Design review of a nanobody against an Aeribacillus HPr domain-containing protein

The surface that the nanobody covered on the HPr domain-containing protein from Aeribacillus was a largely hydrophobic patch, where a helix bearing leucines and phenylalanines lay beside a strand. Loops around the rim added glutamates and a lysine. All structures and binding changes described here came from computational prediction, with nothing measured in the lab.

Target sequence: MKKHEISVYLTKEMEPEYVISLVHEAIKFNSYILFQTKKLQLNAKSVLSMLGFSAFLEGHVVISAEGEDSLEAVKNLQDFLSPKCSKATSLA

Starting nanobody: QVQLVETGGGLVQAGGSLRLSCVASGGIIRLLAVGWFRQAPGKERDFVAGISITFGTIYYQDSVKGRFTISRDNAKNTVYLQMNSLKPEDTAVYYCKAVFTDYSRGGKRERVWGRGTLVTVSS

Here is the predicted structure of the unmutated complex.
């Protein structure tokens, strides 16, 4: 079974409406999708889990997907989340 | 201005218990969610347990399930973390993080961290 992961750096709060939209975006894919920190793992397709605890996702978050469409899933969710992620990296 | 204060930390022997309190004060607020985090020396701050007051649900990280219990006093803006069967690996500064509505600021959602309370578990 295919598995893909991608990291994002969340810096902004997600309002409940945004979280619901994120869940609906995740449901479009067949893959099993998690949003993870070291100690908090949320099923991206569970409205209850995401509305209840996504406020505690911050900083380094891994989007993981397992299934035939896993690559497409992580790329689409990364794009969906981009307004809530760090946009700038200091370059030497 | 809303402040979040942790109390109840201290020194305890392995196998012992402590009860942490997270008290929100200031402003006219409604707590929506509270999360407990901990940071051991030289480590990143890790999620421990959280309560969604809005939905009445609780999440525990795997290493504390069955040992820690998160609860709330409805009459007070206070959330507790009961820590039983403590292990040296639980040694850390414990922080709470609150998500709340502040009616003195137009009902806007806000987030705030507490200053932390030290828990030391000796073997």

Residues are numbered sequentially along each chain, without an antibody numbering scheme. In the starting model, the binder's A33, F37 and F47 gathered around target F56, while its CDR2 residues S52, F55, T57 and Y59 lay along the helix and strand. Framework residues D46, F47 and Q61 met target K39. From CDR3, K97 reached target A55 and E58, R109 rested on target P16, and R111 paired with target E13. Each step made one replacement in the reference, meaning the best design up to that point.

In step 1, the Y59L variant was predicted to be a far worse binder than the starting design, which remained the reference. The binder's tyrosine had lain against target L40, L42 and F53 and formed a hydrogen bond to the backbone of target Q41. Leucine is shorter and cannot make that bond, so it probably could not tie strand and helix together. The variant could not be placed reliably on the target, leaving its contacts unknown.

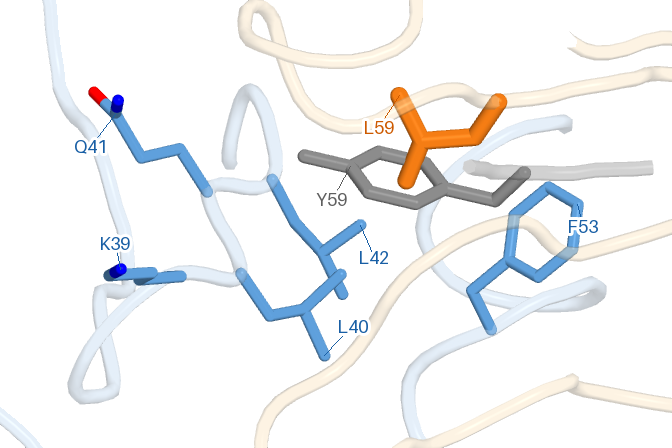
Y59L beside target K39, L40, Q41, L42 and F53, with the old side chain in gray, the new one in orange and target residues in blue. In every panel, a dashed line is a polar contact in that particular model; the text goes by what most predictions agree on, which may be fewer bonds.

Step 2 tried T57I, and the takeaway was that predicted binding improved. Threonine at this CDR2 position had touched target F53, and isoleucine kept that contact while also reaching target L48. Both side chains branch near the backbone, but isoleucine is larger and has no hydroxyl, which plausibly suited this greasy face of the helix. T57I was carried forward into the reference.

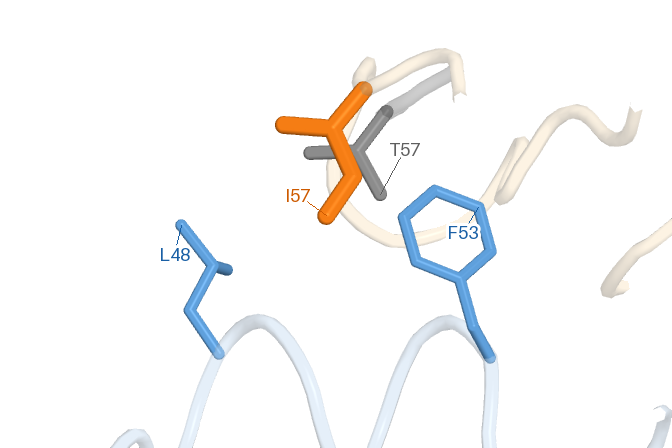
T57I with target L48 and F53.

With L32H in step 3, the modelled interaction with the target became more favourable. Neither leucine nor histidine at this CDR1 position made a lasting contact with the target, so the contacts did not explain the gain. An effect on the loop that carries the binder's A33 was possible but unproven. The reference now held both T57I and L32H.

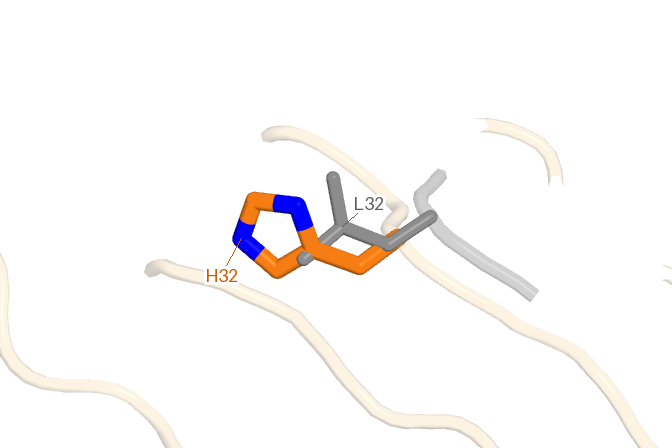
L32H, with no target residue near enough to be drawn.

When R105S was introduced in step 4, predicted binding stayed about the same. This CDR3 position had no consistent partner on the target as either arginine or serine, which suggested that its length and positive charge contributed little. The replacement was not kept.

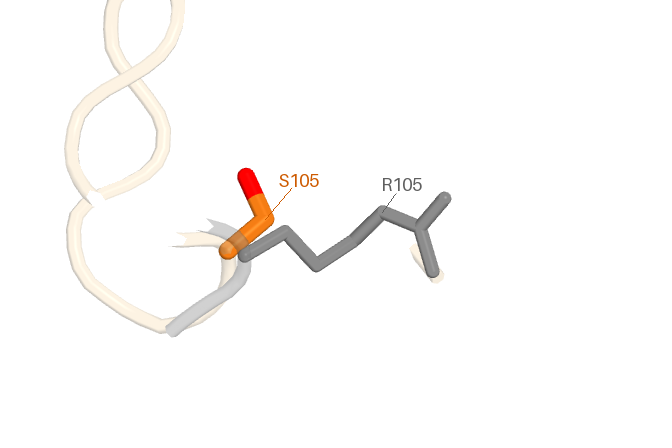
R105S, with no target residue within drawing range.

Swapping in Y59F at step 5 gave a far weaker binder in the prediction, and the tyrosine stayed. Phenylalanine still rested on target L40 and F53, but it lost target L42 and the hydrogen bond to the Q41 backbone. New contacts elsewhere, including a salt bridge from binder D46 to target K38 and packing of binder S52 on target F53, did not compensate. Since only the hydroxyl had been removed, that group appeared to be crucial, perhaps also holding the ring against the strand.

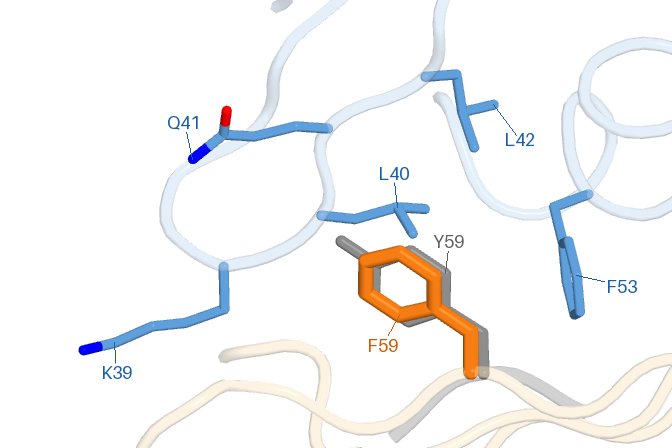
Y59F with target K39, L40, Q41, L42 and F53.

As for I51H in step 6, computed binding got worse and the reference was unchanged. The CDR2 isoleucine had only grazed target F53 and F56, and histidine grazed F56 alone. Such marginal contacts explained little. This position usually points into a nanobody's core, where a polar ring may have unsettled the support for CDR2.

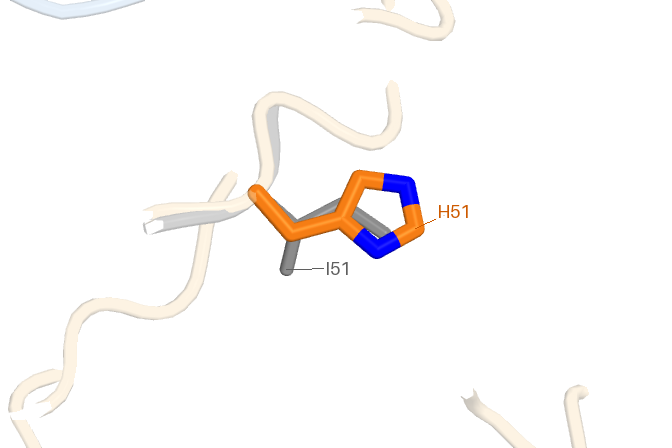
I51H, with no target residue close enough to appear.

In step 7, the F55L variant was predicted to bind about as well as the reference and was not adopted. The CDR2 phenylalanine had covered target L48, L51 and G52, whereas leucine covered L48 and L51. Neither the aromatic ring nor its contact with the glycine seemed necessary.

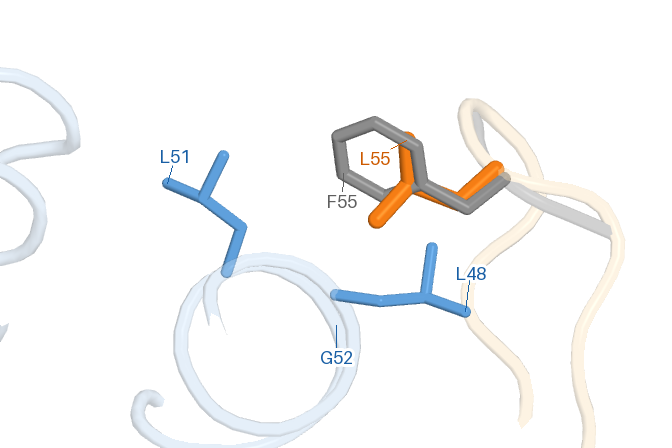
F55L with target L48, L51 and G52.

The result for I51A in step 8 was that predicted binding deteriorated, so isoleucine was retained. Alanine brushed target F53 and F56 much as isoleucine had, leaving no explanation in the contacts. Taken with I51H, this suggested that the binder needed hydrophobic bulk here for its own packing, which neither a polar ring nor a methyl group supplied.

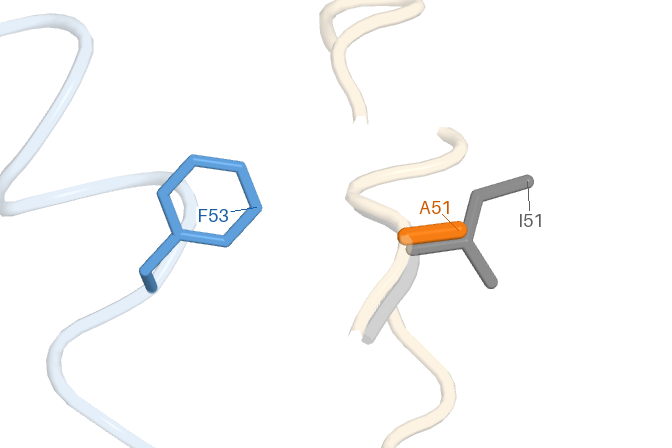
I51A with target F53.

Under K97Y in step 9, the modelled interaction was strongly disfavoured, and the replacement was dropped. In the reference, this lysine at the base of CDR3 formed salt bridges with target E13 and E58 and a hydrogen bond to the backbone of target A55. The tyrosine variant yielded no trustworthy bound arrangement. A bulky, neutral ring was probably a poor substitute for a flexible, positively charged side chain between acidic residues.

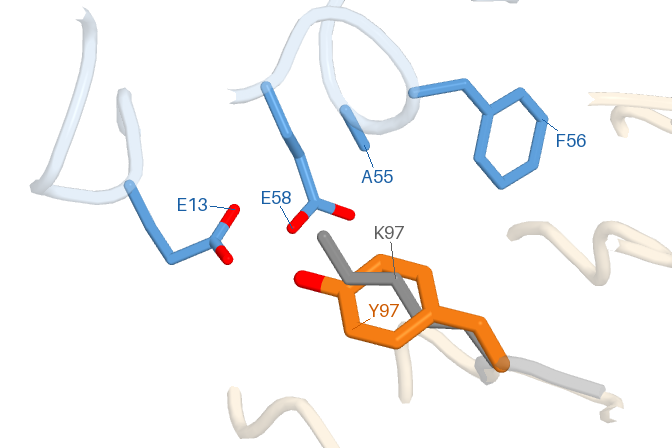
K97Y laid onto the earlier design's pose, with target E13, A55, F56 and E58.

Once Y59V was introduced in step 10, predicted binding weakened greatly, and the reference stood. Valine reached only target F53, giving up the tyrosine's hold on target L40, Q41 and L42. Binder K97 gained a contact with target F56 but lost its bond to the A55 backbone, while binder F47 left target F56 and binder R109 left target P16. These scattered losses suggested that the tyrosine helped seat the whole nanobody.

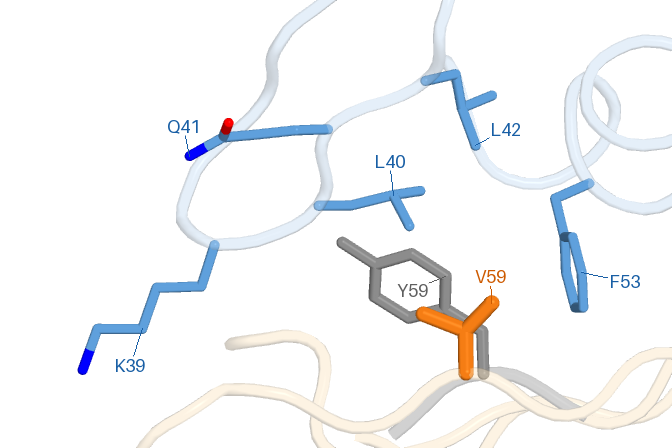
Y59V with target K39, L40, Q41, L42 and F53.

Swapping in I57L at step 11 left a design expected to bind much like the reference. Leucine lay against target L48 and F53 just as isoleucine had, so hydrophobic character and size seemed to matter more than where the side chain branched. Isoleucine was kept.

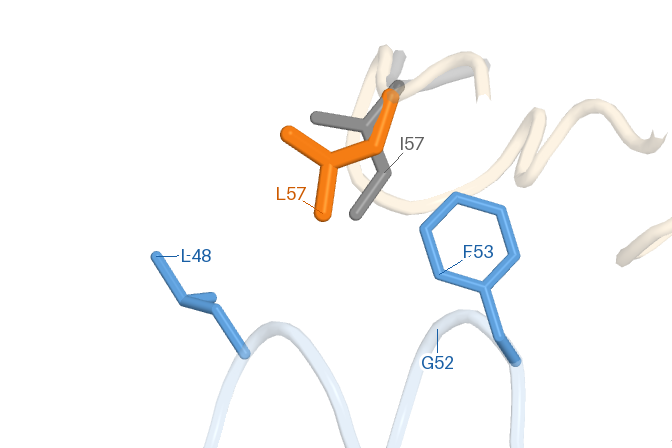
I57L with target L48, G52 and F53.

When it came to R109V in step 12, computed binding got far worse, and arginine stayed. The CDR3 arginine had leaned on target P16, whereas valine merely skimmed target E15. The short side chain apparently could not reach the proline. Losing a positive charge near target E13 and E15 may also have mattered, although R109 had shown no salt bridge to either.

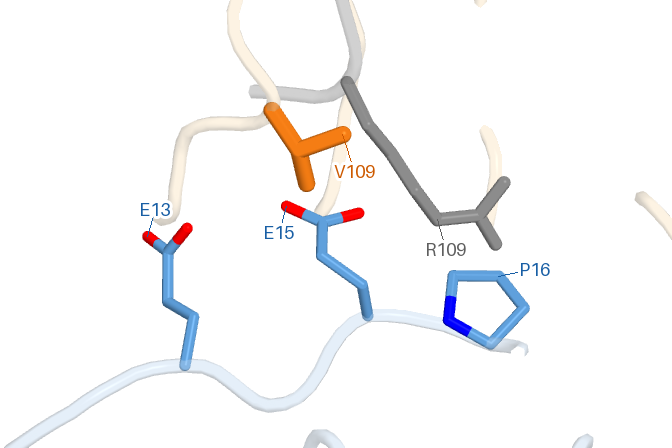
R109V with target E13, E15 and P16.

In step 13, the I58P variant was a worse predicted binder than the reference and was set aside. Both residues made only glancing contact with target F53, and binder S52 gained a contact with that ring, so the contacts did not account for the loss. Proline restricts the backbone and removes its amide hydrogen, which may have strained CDR2 between the binder's I57 and Y59.

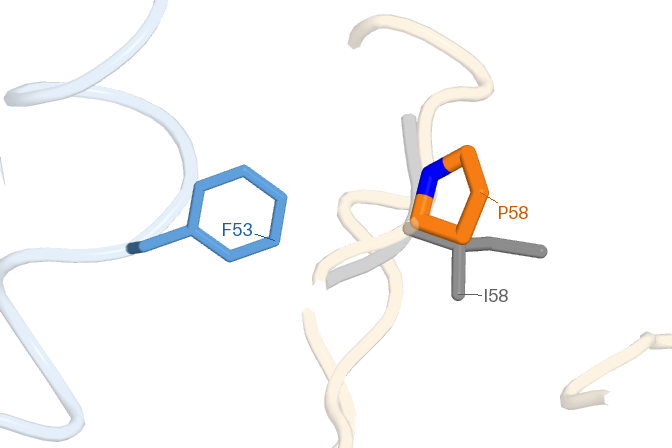
I58P with target F53.

For F55Q in step 14, the finding was that predicted binding held steady. Glutamine covered target L48, L51 and G52, as phenylalanine had. Elsewhere, binder D46 formed a salt bridge with target K38, and binder S52 and K97 met target F53 and F56 respectively, without a net benefit. Tolerance of a polar amide suggested a partly exposed position at the edge of the patch. The reference kept F55.

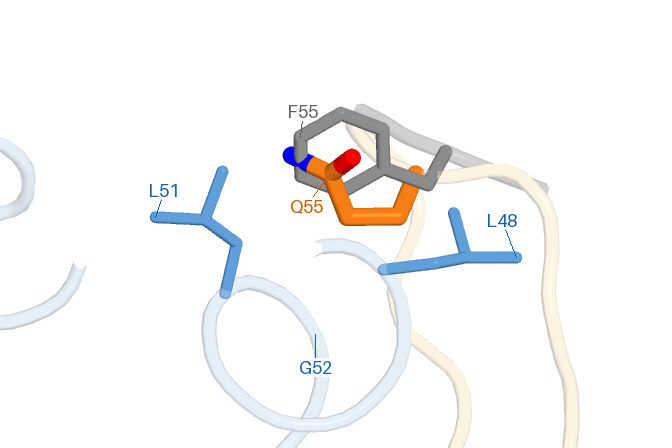
F55Q with target L48, L51 and G52.

With I58L in step 15, the modelled interaction was essentially unaffected, and the replacement was not carried forward. Leucine, like isoleucine, scarcely reached target F53, and added contacts from binder S52 to target F53 and binder K97 to target F56 brought no evident gain. This fitted the idea that proline's cost at this position had come through the backbone.

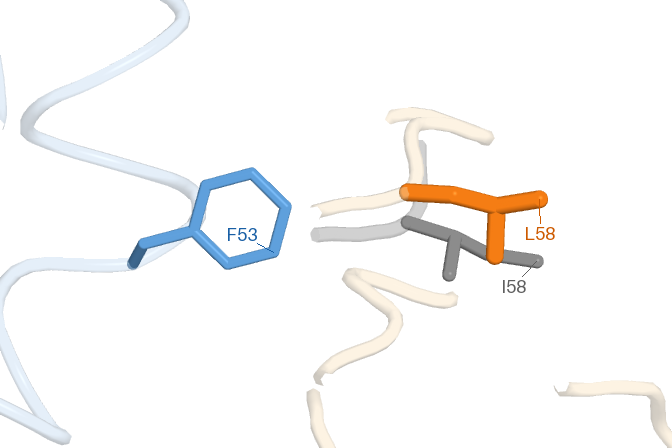
I58L with target F53.

When V99Y was introduced in step 16, predicted binding weakened sharply, so valine remained. The CDR3 valine had only brushed target A55. Tyrosine packed against it, but binder K97 lost its hydrogen bond to the backbone of that same alanine. New packing of binder D46, S52 and K97 on target K38, F53 and F56, respectively, did not offset the change. The large ring may have crowded the lysine out of position, trading a well-placed polar bond for less useful contact.

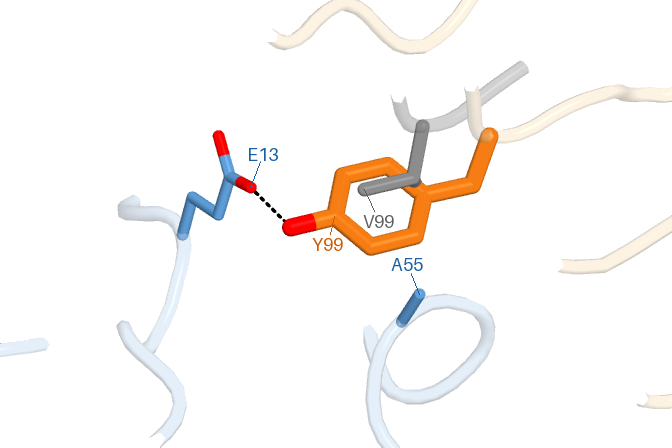
V99Y with target E13 and A55.

Swapping in K97F at step 17 produced a far weaker predicted binder, which was discarded. Phenylalanine could offer neither the lysine's salt bridges to target E13 and E58 nor its bond to the A55 backbone, and the variant's position on the target was too uncertain to interpret. As with K97Y, loss of charge was a likely cause, though these aromatic replacements could not separate it from added bulk.

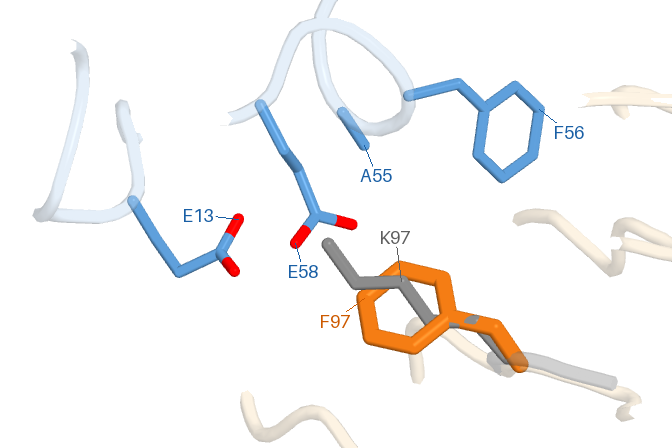
K97F laid onto the earlier design's pose, with target E13, A55, F56 and E58.

As for F55W in step 18, computed binding stayed about where it was, and the reference was retained. Tryptophan kept the contacts with target L51 and G52, gave up L48 and formed a hydrogen bond to the L51 backbone. Binder F47 exchanged packing on target K39 for a backbone hydrogen bond with target K38, and binder K97 exchanged its bond to target A55 for packing on target F56. Binder S52 gained target F53, while binder R109 lost target P16. Gains and losses may have cancelled, which implied that the A55 bond and the P16 contact were not indispensable in every setting.

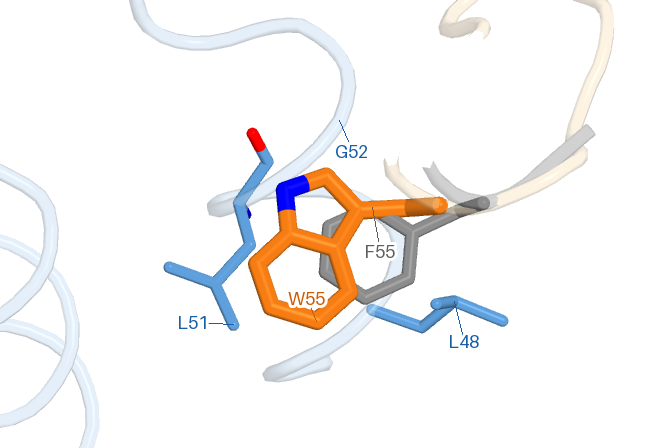
F55W with target L48, L51 and G52.

The best design overall was the reference established in step 3, carrying T57I and L32H. It was predicted to bind far better than the starting nanobody, with moderate confidence in the modelled interface.

Final nanobody: QVQLVETGGGLVQAGGSLRLSCVASGGIIRLHAVGWFRQAPGKERDFVAGISITFGIIYYQDSVKGRFTISRDNAKNTVYLQMNSLKPEDTAVYYCKAVFTDYSRGGKRERVWGRGTLVTVSS

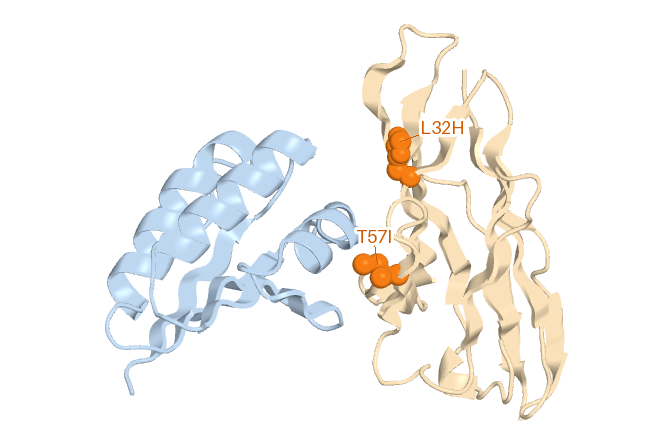
The whole final complex, with the target in pale blue, the binder in pale orange and the binder's H32 and I57 side chains as orange spheres.

Against this target, the predictions favoured a binder that covered the hydrophobic helix and secured its edges with specific side chains. They called for tyrosine at binder position 59, with its ring on target L40, L42 and F53 and its hydroxyl at the Q41 backbone. They also favoured lysine at 97 between target E13 and E58, arginine at 109 beside target P16, and isoleucine or leucine at 57 over target L48 and F53. Histidine was preferred to leucine at binder position 32 for reasons that remained unclear. The binder's A33, F37 and F47 around target F56, and its R111 at target E13, were part of the interface but went untested.

The predictions argued against removing the hydroxyl at binder position 59, putting aromatic rings at 97 or 99, shortening 109 to valine, placing a small or polar residue at 51, or introducing proline at 58. Binder position 55 accepted aliphatic, polar and larger aromatic side chains, and 105 accepted serine, making these the likeliest places to vary the nanobody without losing predicted binding.